# Lecture notes: an antibody Fv against a phage head-tail adapter protein

The target is a phage head-tail adapter protein from Dielma fastidiosa, possibly only one domain of it. Proteins of this family help join a phage's head to its tail.

Target sequence: METTIQLFNEVSLSYDADGNANIADSRTVFAEVCSIGSNEFYKAAVNGLKASKMFRVFFADYHNENMVLFNHEVQAVYRTYYDEKSDKYELYCNEV

The starting binder is an antibody Fv, a VH paired with a VL.

Starting design, VH and VL: VH: EVKLQESGPSLVKPSQTLSLTCSVTGDSVTNGNWSWIRQFPGNRLEYMGFVNINGNTFYNPSLKSRISITRDTSKNQYYLDLNSVTTEDTAVYYCANIPLEYWGQGTTVTVSS VL: DIELTQSPATLSVTPGNSVSISCRASQSVPKTTGRPLLFWYQQKSHESPRLLIKYANILESGIPSRFSGSGSGTDFTLSINSVETEDLAVYFCQQTHKRLLTFGGGTKLEIK

Here is the predicted structure of the unmutated complex.
């Protein structure tokens, strides 16, 4: 599924009194939203992480940010992979 | 603000290696895809190659046997080495990120005996 | 490899008039996430290039709204509405295919 996501670093994240995320500095980029495969989900769970989604971002749009905002949900990038066939970074994310 | 600055020799003899440095300030060299672009007399632009966030390199096939791009994360710099230069390598050399939004001011390199 | 041909090579315009610059590719420009990998740059005399347009039609932050891009497939256009004297420059298109970036030959915009 094609969409936009916000990329940011953890230091830009704060929460207001109502519990809403406030992100001081972020970049909106195009992305594909992908489901986490069973093998990836299992590997993340062994390391104590609940894998949620994988985002595919064109290499020119990714600046090594470690956080994603998608559908009002803050997610952390726990690993990346560069797919040479598509020239995209795959950002594997867990729920925060 | 990200800033890029080229440095290196302005004159290189044929058959030698051209070596240039790009100094990056305002961001870590590990946070980008960093390229070398050159501009020949007559304005033609040529992409040379880049180093990605993971330190992997990708080169223009026309230069693949002669080019090397490396980086030094402790100095926050990345480098161009172009071997076996000829007068056809005379150009203005730019460092730039990808998607080419931040460019250095360029350094003119003349290859002449 | 994808070649980019720009036309015209030189264009003269009176300030306040609008212009269009053509970029034609030898084969369809690749897409990512439904967007063409086609970019436009401005280079003023004695300066480095400046990014204007990303993904054929997305204006880079800080670029005046009189600049716009359009097109798909093999035919792309940079438009400058109400040209200003500061727009005197050479304009380049650029495409990306499998991490290989190639540039058009440039179009020189002259101000009458």
């Amino acid at each position: 599924m094609e969409t936009t996501i916000q990329l940011f670093n953890e230091v830009s994240l704060s929460y207001d009194a109502d519990g809403n995320a406030n992100i001081a500095d972020s970049r909106t980029v195009f992305a594909e939203v992908c489901s986490i495969g069973s093998n990836e989900f299992y590997k993340a769970a062994v390391n104590g992480l609940k894998a949620s989604k994988m985002f595919r971002v064109f290499f020119a749009d990714y600046h090594n940010e470690n956080m994603v905002l998608f559908n009002h949900e803050v997610q952390a990038v726990y690993r990346t992979y560069y797919d040479e066939k598509s020239d995209k970074y795959e950002l594997y994310c867990n729920e925060v | 603000e990200v800033k890029l600055q080229e440095s290196g020799p302005s004159l290189v003899k044929p058959s030698q290696t051209l070596s240039l440095t790009c100094s990056v300030t305002g961001d870590s060299v590990t946070n980008g895809n960093w390229s070398w672009i050159r501009q020949f007399p007559g304005n033609r632009l040529e992409y040379m190659g880049f180093v990605n966030i993971n330190g992997n390199t990708f080169y223009n096939p026309s230069l693949k046997s002669r080019i090397s791009i490396t980086r030094d994360t402790s100095k926050n710099q990345y480098y161009l080495d172009l071997n076996s230069v000829t007068t056809e390598d005379t150009a203005v050399y730019y460092c730039a990120n990808i998607p080419l939004e931040y460019w250095g001011q360029g350094t003119t390199v003349t290859v002449s005996s | 490899d994808i070649e980019l041909t720009q036309s015209p090579a030189t264009l003269s315009v009176t300030p306040g008039n609008s212009v269009s610059i053509s970029c034609r590719a030898s084969q369809s420009v690749p897409k990512t996430t439904g967007r063409p990998l086609l970019f436009w740059y401005q280079q003023k005399s004695h300066e480095s290039p400046r990014l204007l347009i990303k993904y054929a039609n997305i204006l880079e932050s800080g670029i005046p709204s009189r600049f716009s891009g359009s097109g798909s497939g093999t035919d792309f256009t940079l438009s400058i509405n109400s040209v200003e004297t500061e727009d005197l420059a050479v304009y380049f298109c650029q495409q990306t295919h499998k991490r290989l970036l190639t540039f058009g030959g440039g179009t020189k915009l002259e101000i009458k």

Residues are numbered sequentially along each chain as shown. VH or VL marks a binder residue; the others belong to the target. All structures and outcomes here are computed: nobody has made or tested these binders, and every effect on binding is a prediction.

The site is rich in aromatic rings, with F30, F58, Y82 and Y89 on strands and F59 on a helix. Charged residues lie among them: D61, D87, K88, E2 and E84. In the starting model, VH N33 hydrogen-bonds to the backbone of F59 and to Y89, VH I53 packs across Y62, H63, N64 and Y89, and VH F50 covers F59. From the VL side, L37 and T32 pack on F58, R35 and I58 on F30, Y55 holds D61, and R99 forms a salt bridge with D87.

Each design below makes one swap in the reference, the best design so far. The old residue's contacts come first, so pause there and guess.

Design 1. The swap is VL K31Q, in CDR-L1. In the reference, K31 has no steady contact with the target. With K31Q, the predicted hold of the binder on the target is unchanged, and the reference stays as it is. Q31 makes no steady contact either. The neighboring VL T33 loses a hydrogen bond to target K88, at no visible cost. Removing a positive charge probably matters little where the side chain touches nothing.

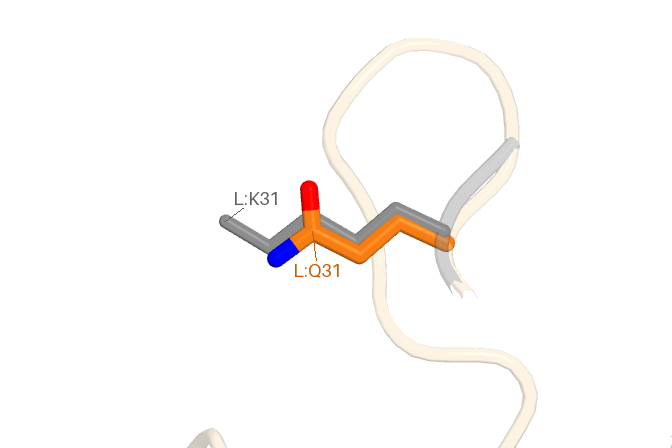
Close-up of VL K31Q, old side chain gray and new one orange; no target residue (blue) is close enough to be drawn. Dashes in these pictures mark polar contacts in a single prediction; some don't hold up in repeat predictions, and the text doesn't count them.

Design 2. The swap is VH I53Y, in CDR-H2. I53 packs on target Y62, H63, N64 and Y89, and its backbone hydrogen-bonds to Y89. Variant I53Y is predicted to behave as a severely compromised binder, so the reference keeps I53. The model no longer settles on a trustworthy placement of the two proteins, so no new contacts can be read. A likely reason is size: tyrosine is bulkier than isoleucine, and this spot is already crowded with target side chains.

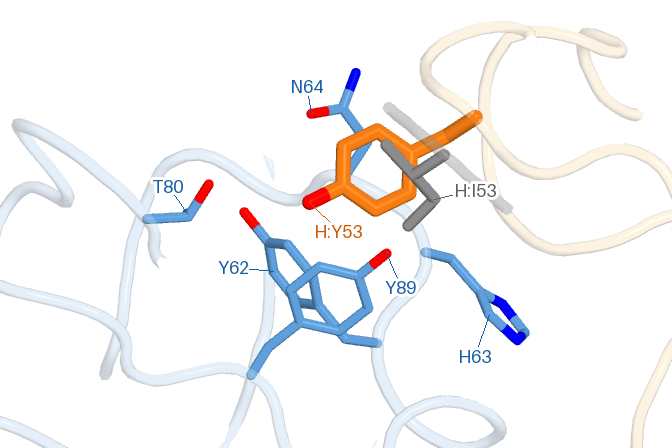
Close-up of VH I53Y with target residues Y62, H63, N64, T80 and Y89.

Design 3. The swap is VL Y55H, in CDR-L2. Y55 packs on target D61 and hydrogen-bonds to it. If Y55H is engineered into this binder, the target is expected to find it a looser partner, and the swap is dropped. Again the model gives no dependable placement, so the fate of the D61 contact is unknown. Histidine is smaller than tyrosine and may not fill the same space.

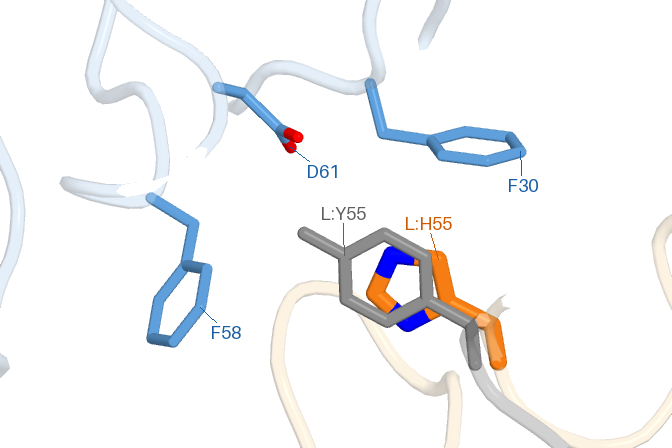
Close-up of VL Y55H with target residues F30, F58 and D61.

Design 4. The swap is VL T96I, in CDR-L3. T96 only grazes target F58. Carrying T96I, the binder is predicted to attach to the target more firmly, and this design becomes the new reference. I96 now packs on both F58 and F59. The likely reason is that a larger, greasier side chain covers aromatic rings better than a small polar one.

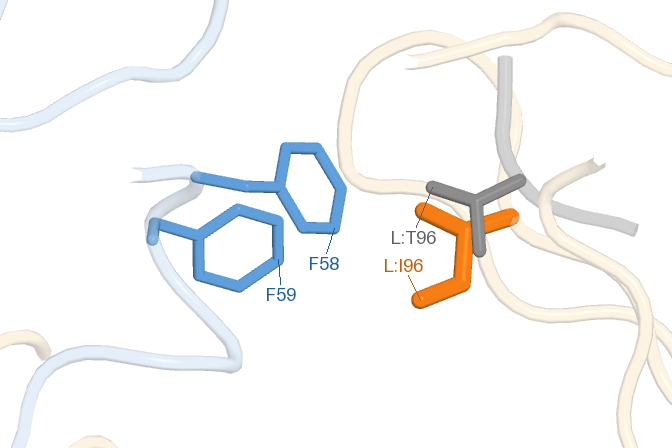
Close-up of VL T96I with target residues F58 and F59.

Design 5. The swap is VL H97L, next door in CDR-L3. H97 makes no steady contact with the target. With H97L, the computed hold of the binder on the target is unchanged, and the reference stands. L97 finds no contact of its own, while its neighbor I96 loses its packing on F59 but keeps F58. A greasy side chain probably gains little when no target surface is within reach.

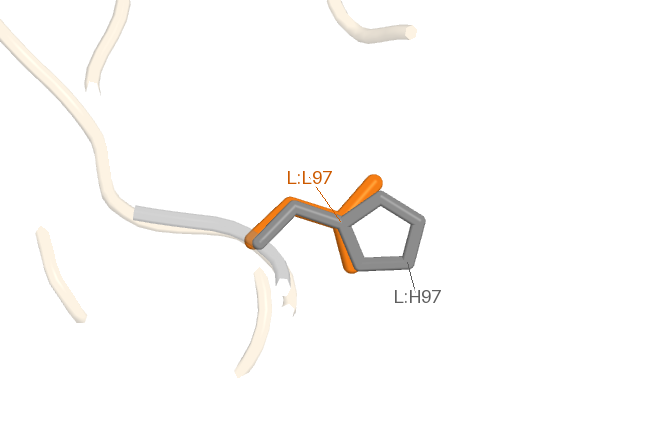
Close-up of VL H97L; no target residue is close enough to be drawn.

Design 6. The swap is VL L37R, in CDR-L1. L37 packs on target F58. Variant L37R is predicted to behave as a binder equivalent to the reference, which is kept. R37 still packs on F58, but its positive charge now sits close to K88, also positive. Around it, VL T32 and Y55 move their packing from F58 to F30. The retained packing may offset the unfavorable pairing of like charges.

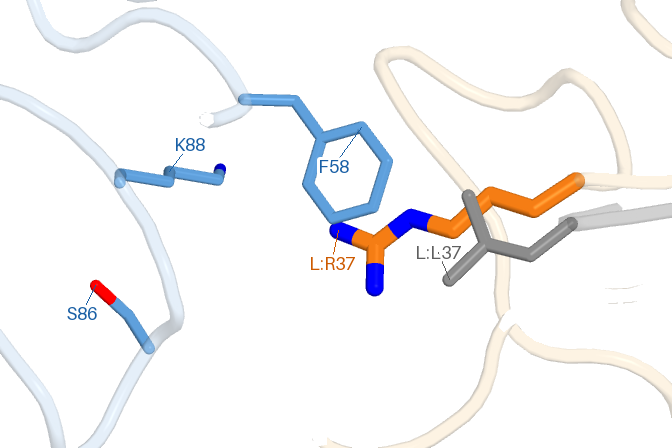
Close-up of VL L37R with target residues F58, S86 and K88.

Design 7. The swap is VL K31Q, now tried in the reference that carries I96. K31 still has no steady contact with the target. If K31Q is engineered into this binder, the target should, by prediction, find it an unchanged partner, so the swap is not carried forward. Q31 touches nothing steadily, and no other contact changes. The side chain appears to lie outside the interface.

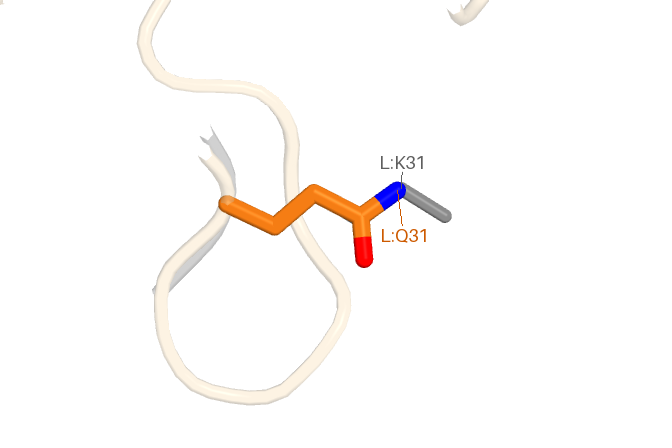
Close-up of VL K31Q in the I96 reference; no target residue is close enough to be drawn.

Design 8. The swap is VL Y55R, in CDR-L2. In this reference, Y55 packs on target F58 and D61 and hydrogen-bonds to D61. Carrying Y55R, the binder is predicted to attach to the target less firmly, and Y55 stays. R55 does form a salt bridge with D61, and it packs on F30, but the packing on F58 is gone. An attractive charge alone apparently does not replace what the tyrosine ring provides.

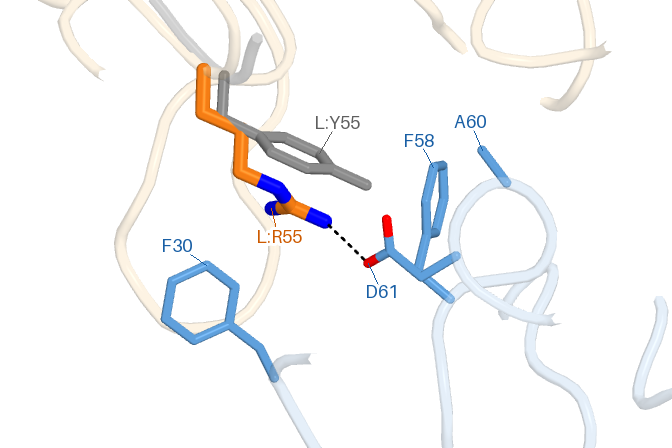
Close-up of VL Y55R with target residues F30, F58, A60 and D61.

Design 9. The swap is VH N52P, in CDR-H2. N52 lies at the edge of the contact, just reaching target Y82 and Y89. With N52P, the modelled hold of the binder on the target is unchanged, and the reference keeps N52. P52 only brushes Y89. Elsewhere, the backbone hydrogen bond from VH T30 to N64, the one from VH N33 to Y89, and the packing of VL Y55 on F58 all disappear. The contacts do not explain why these losses carry no predicted penalty.

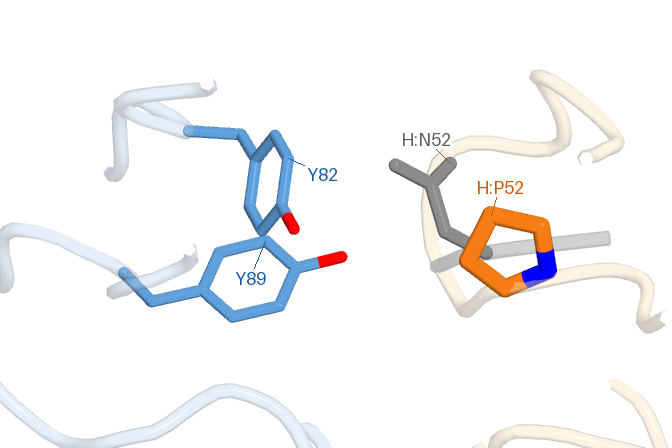
Close-up of VH N52P with target residues Y82 and Y89.

Design 10. The swap is VH N33F, in CDR-H1. N33 packs on target F59, and its side chain hydrogen-bonds to the F59 backbone and to Y89. Variant N33F is predicted to behave as a badly compromised binder, and it is set aside. The model finds no reliable arrangement of the complex. Phenylalanine cannot make the side-chain hydrogen bonds that asparagine makes, and it is much larger; either could be the cause.

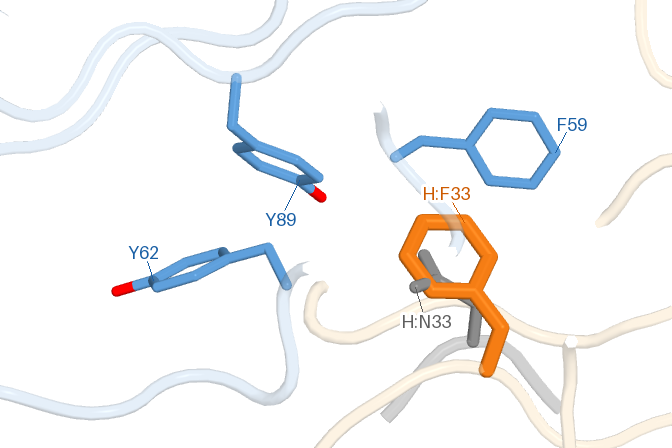
Close-up of VH N33F with target residues F59, Y62 and Y89.

Design 11. The swap is VL Y55D, in CDR-L2. Y55 packs on target F58 and D61 and hydrogen-bonds to D61. If Y55D is engineered into this binder, the target is predicted to find it a much looser partner, so Y55 remains. D55 has no steady contact, the whole binder shifts on the target, and VL I58 lets go of F30. The likely reason is that a negative side chain is repelled by negative D61, and the ring is lost as well.

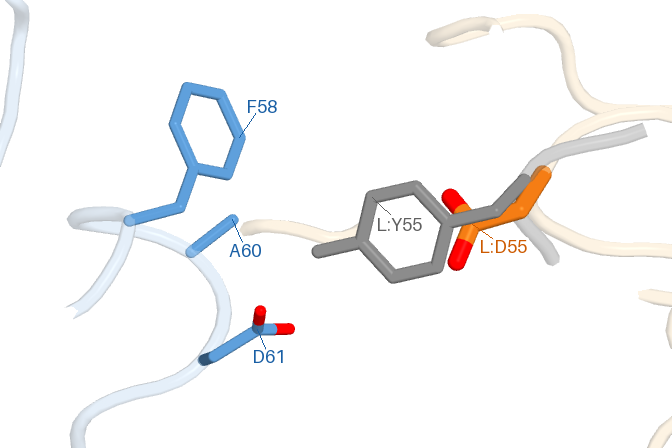
Close-up of VL Y55D with target residues F58, A60 and D61.

Design 12. The swap is VL T33F, in CDR-L1. T33 packs on target E2 and F30. Carrying T33F, the binder is expected to attach to the target more firmly, and the reference now carries F33 alongside I96. F33 keeps E2 and F30 and adds packing on A31, E32 and K88. A large aromatic side chain probably buries more of this strand than a small threonine can.

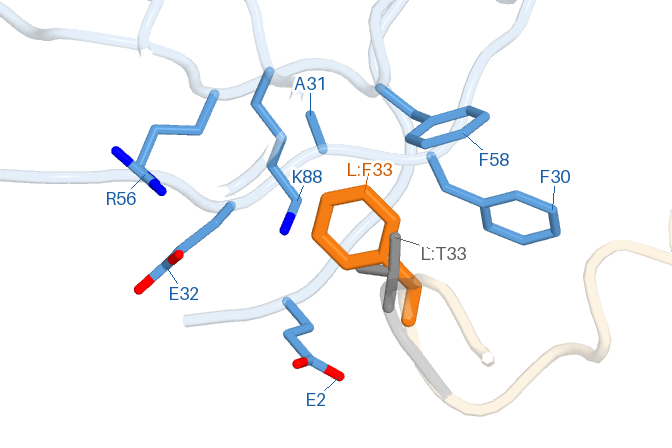
Close-up of VL T33F with target residues E2, F30, A31, E32, R56, F58 and K88.

Design 13. The swap is VL K31Q, now beside F33. K31 has no steady contact with the target here either. With K31Q, the predicted hold of the binder on the target is unchanged, and the reference stays put. Q31 also makes no steady contact, and nothing else at the interface moves. Even with a large neighbor at position 33, this side chain seems to be a bystander.

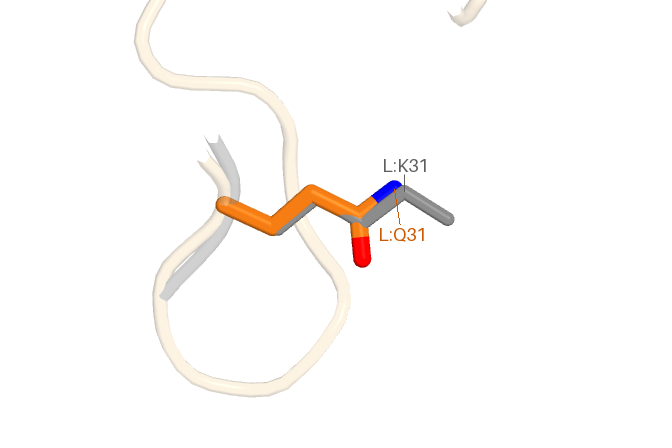
Close-up of VL K31Q in the reference with I96 and F33; no target residue is close enough to be drawn.

Design 14. The swap is VL H97L, in the same reference. H97 has no steady contact with the target. Variant H97L is predicted to behave as a binder equivalent to the reference, and it is not adopted. L97 touches nothing steadily, and the other contacts hold. As before, the added greasiness likely has no target surface to cover.

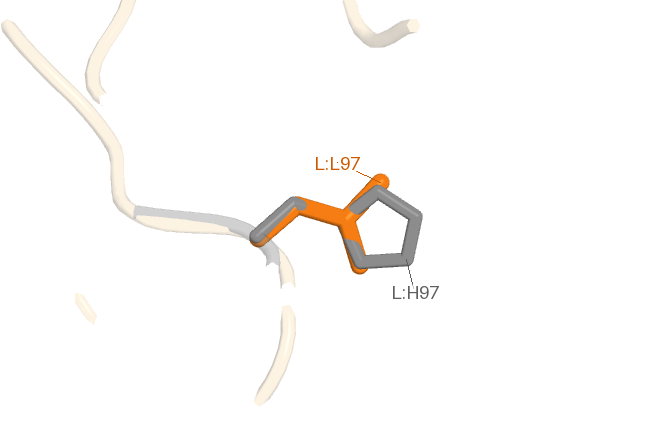
Close-up of VL H97L in the reference with I96 and F33; no target residue is close enough to be drawn.

Design 15. The swap is VL L100P, in CDR-L3. L100 makes no steady contact with the target. If L100P is engineered into this binder, the target is predicted to find it a tighter partner, and the swap is carried forward. P100 makes no steady contact either; the changes are elsewhere. VH N52 packs on Y82, VH N54 hydrogen-bonds to T80, and VL R35 forms a salt bridge with D61. In exchange, VL Y55 loses its packing on D61, I58 its packing on F30, and R99 its hydrogen bond to the E84 backbone. Proline is rigid and may reshape the loop, but these contacts do not settle the cause.

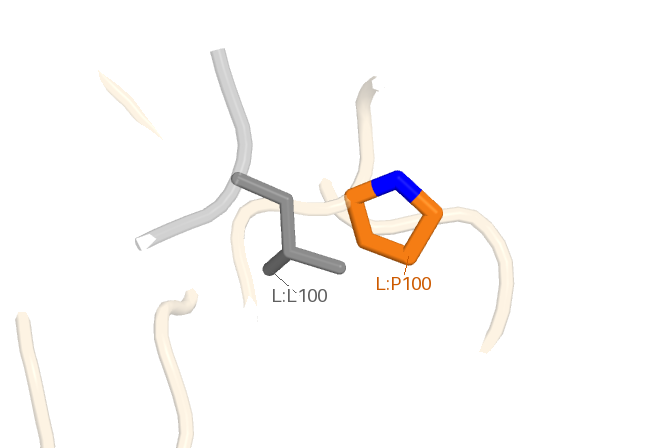
Close-up of VL L100P; no target residue is close enough to be drawn.

This last design is the best overall. It differs from the start by T96I, T33F and L100P, all in VL, and its predicted gain over the start is large.

Final design, VH and VL: VH: EVKLQESGPSLVKPSQTLSLTCSVTGDSVTNGNWSWIRQFPGNRLEYMGFVNINGNTFYNPSLKSRISITRDTSKNQYYLDLNSVTTEDTAVYYCANIPLEYWGQGTTVTVSS VL: DIELTQSPATLSVTPGNSVSISCRASQSVPKTFGRPLLFWYQQKSHESPRLLIKYANILESGIPSRFSGSGSGTDFTLSINSVETEDLAVYFCQQIHKRPLTFGGGTKLEIK

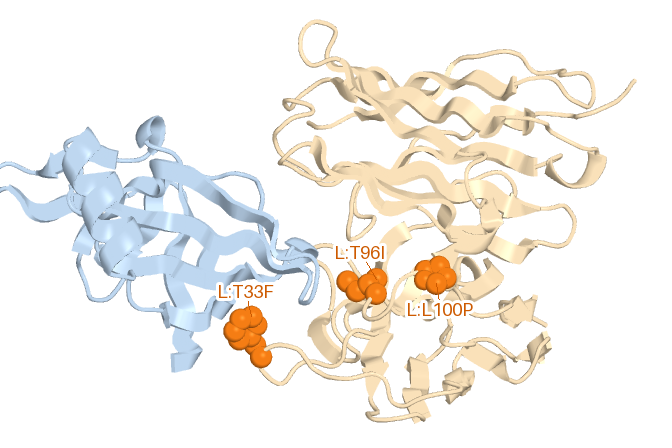
The whole final complex, target pale blue and binder pale orange, with the side chains that differ from the start as orange spheres.

What does this target want from a binder? The predictions favor broad, greasy cover over its aromatic rings. At VL 96, isoleucine does better than threonine, and its lasting contact is with F58. At VL 33, phenylalanine does better than threonine by spreading over F30 and its neighbors. At VL 55, they favor tyrosine, which can pack and still hydrogen-bond to D61: histidine, arginine and aspartate all fare worse, aspartate worst. A salt bridge to D61 did not rescue arginine there, and a negative charge facing D61 is best avoided.

On the VH side, the predictions favor keeping a compact, polar asparagine at 33, against F59 and Y89, and isoleucine at 53, in the crowded patch around Y62, H63, N64 and Y89. The one larger aromatic tried at each was costly. VL R99 pairs with D87 and looks useful, though no swap tested it.

Some positions are forgiving: VL 31 and 97 touch nothing and gain nothing from the swaps tried, while VL 37 accepts arginine and VH 52 accepts proline without predicted benefit. VL 100 is the caution. Proline is favored there without touching the target, so a residue outside the interface can still matter, for reasons the contacts leave open.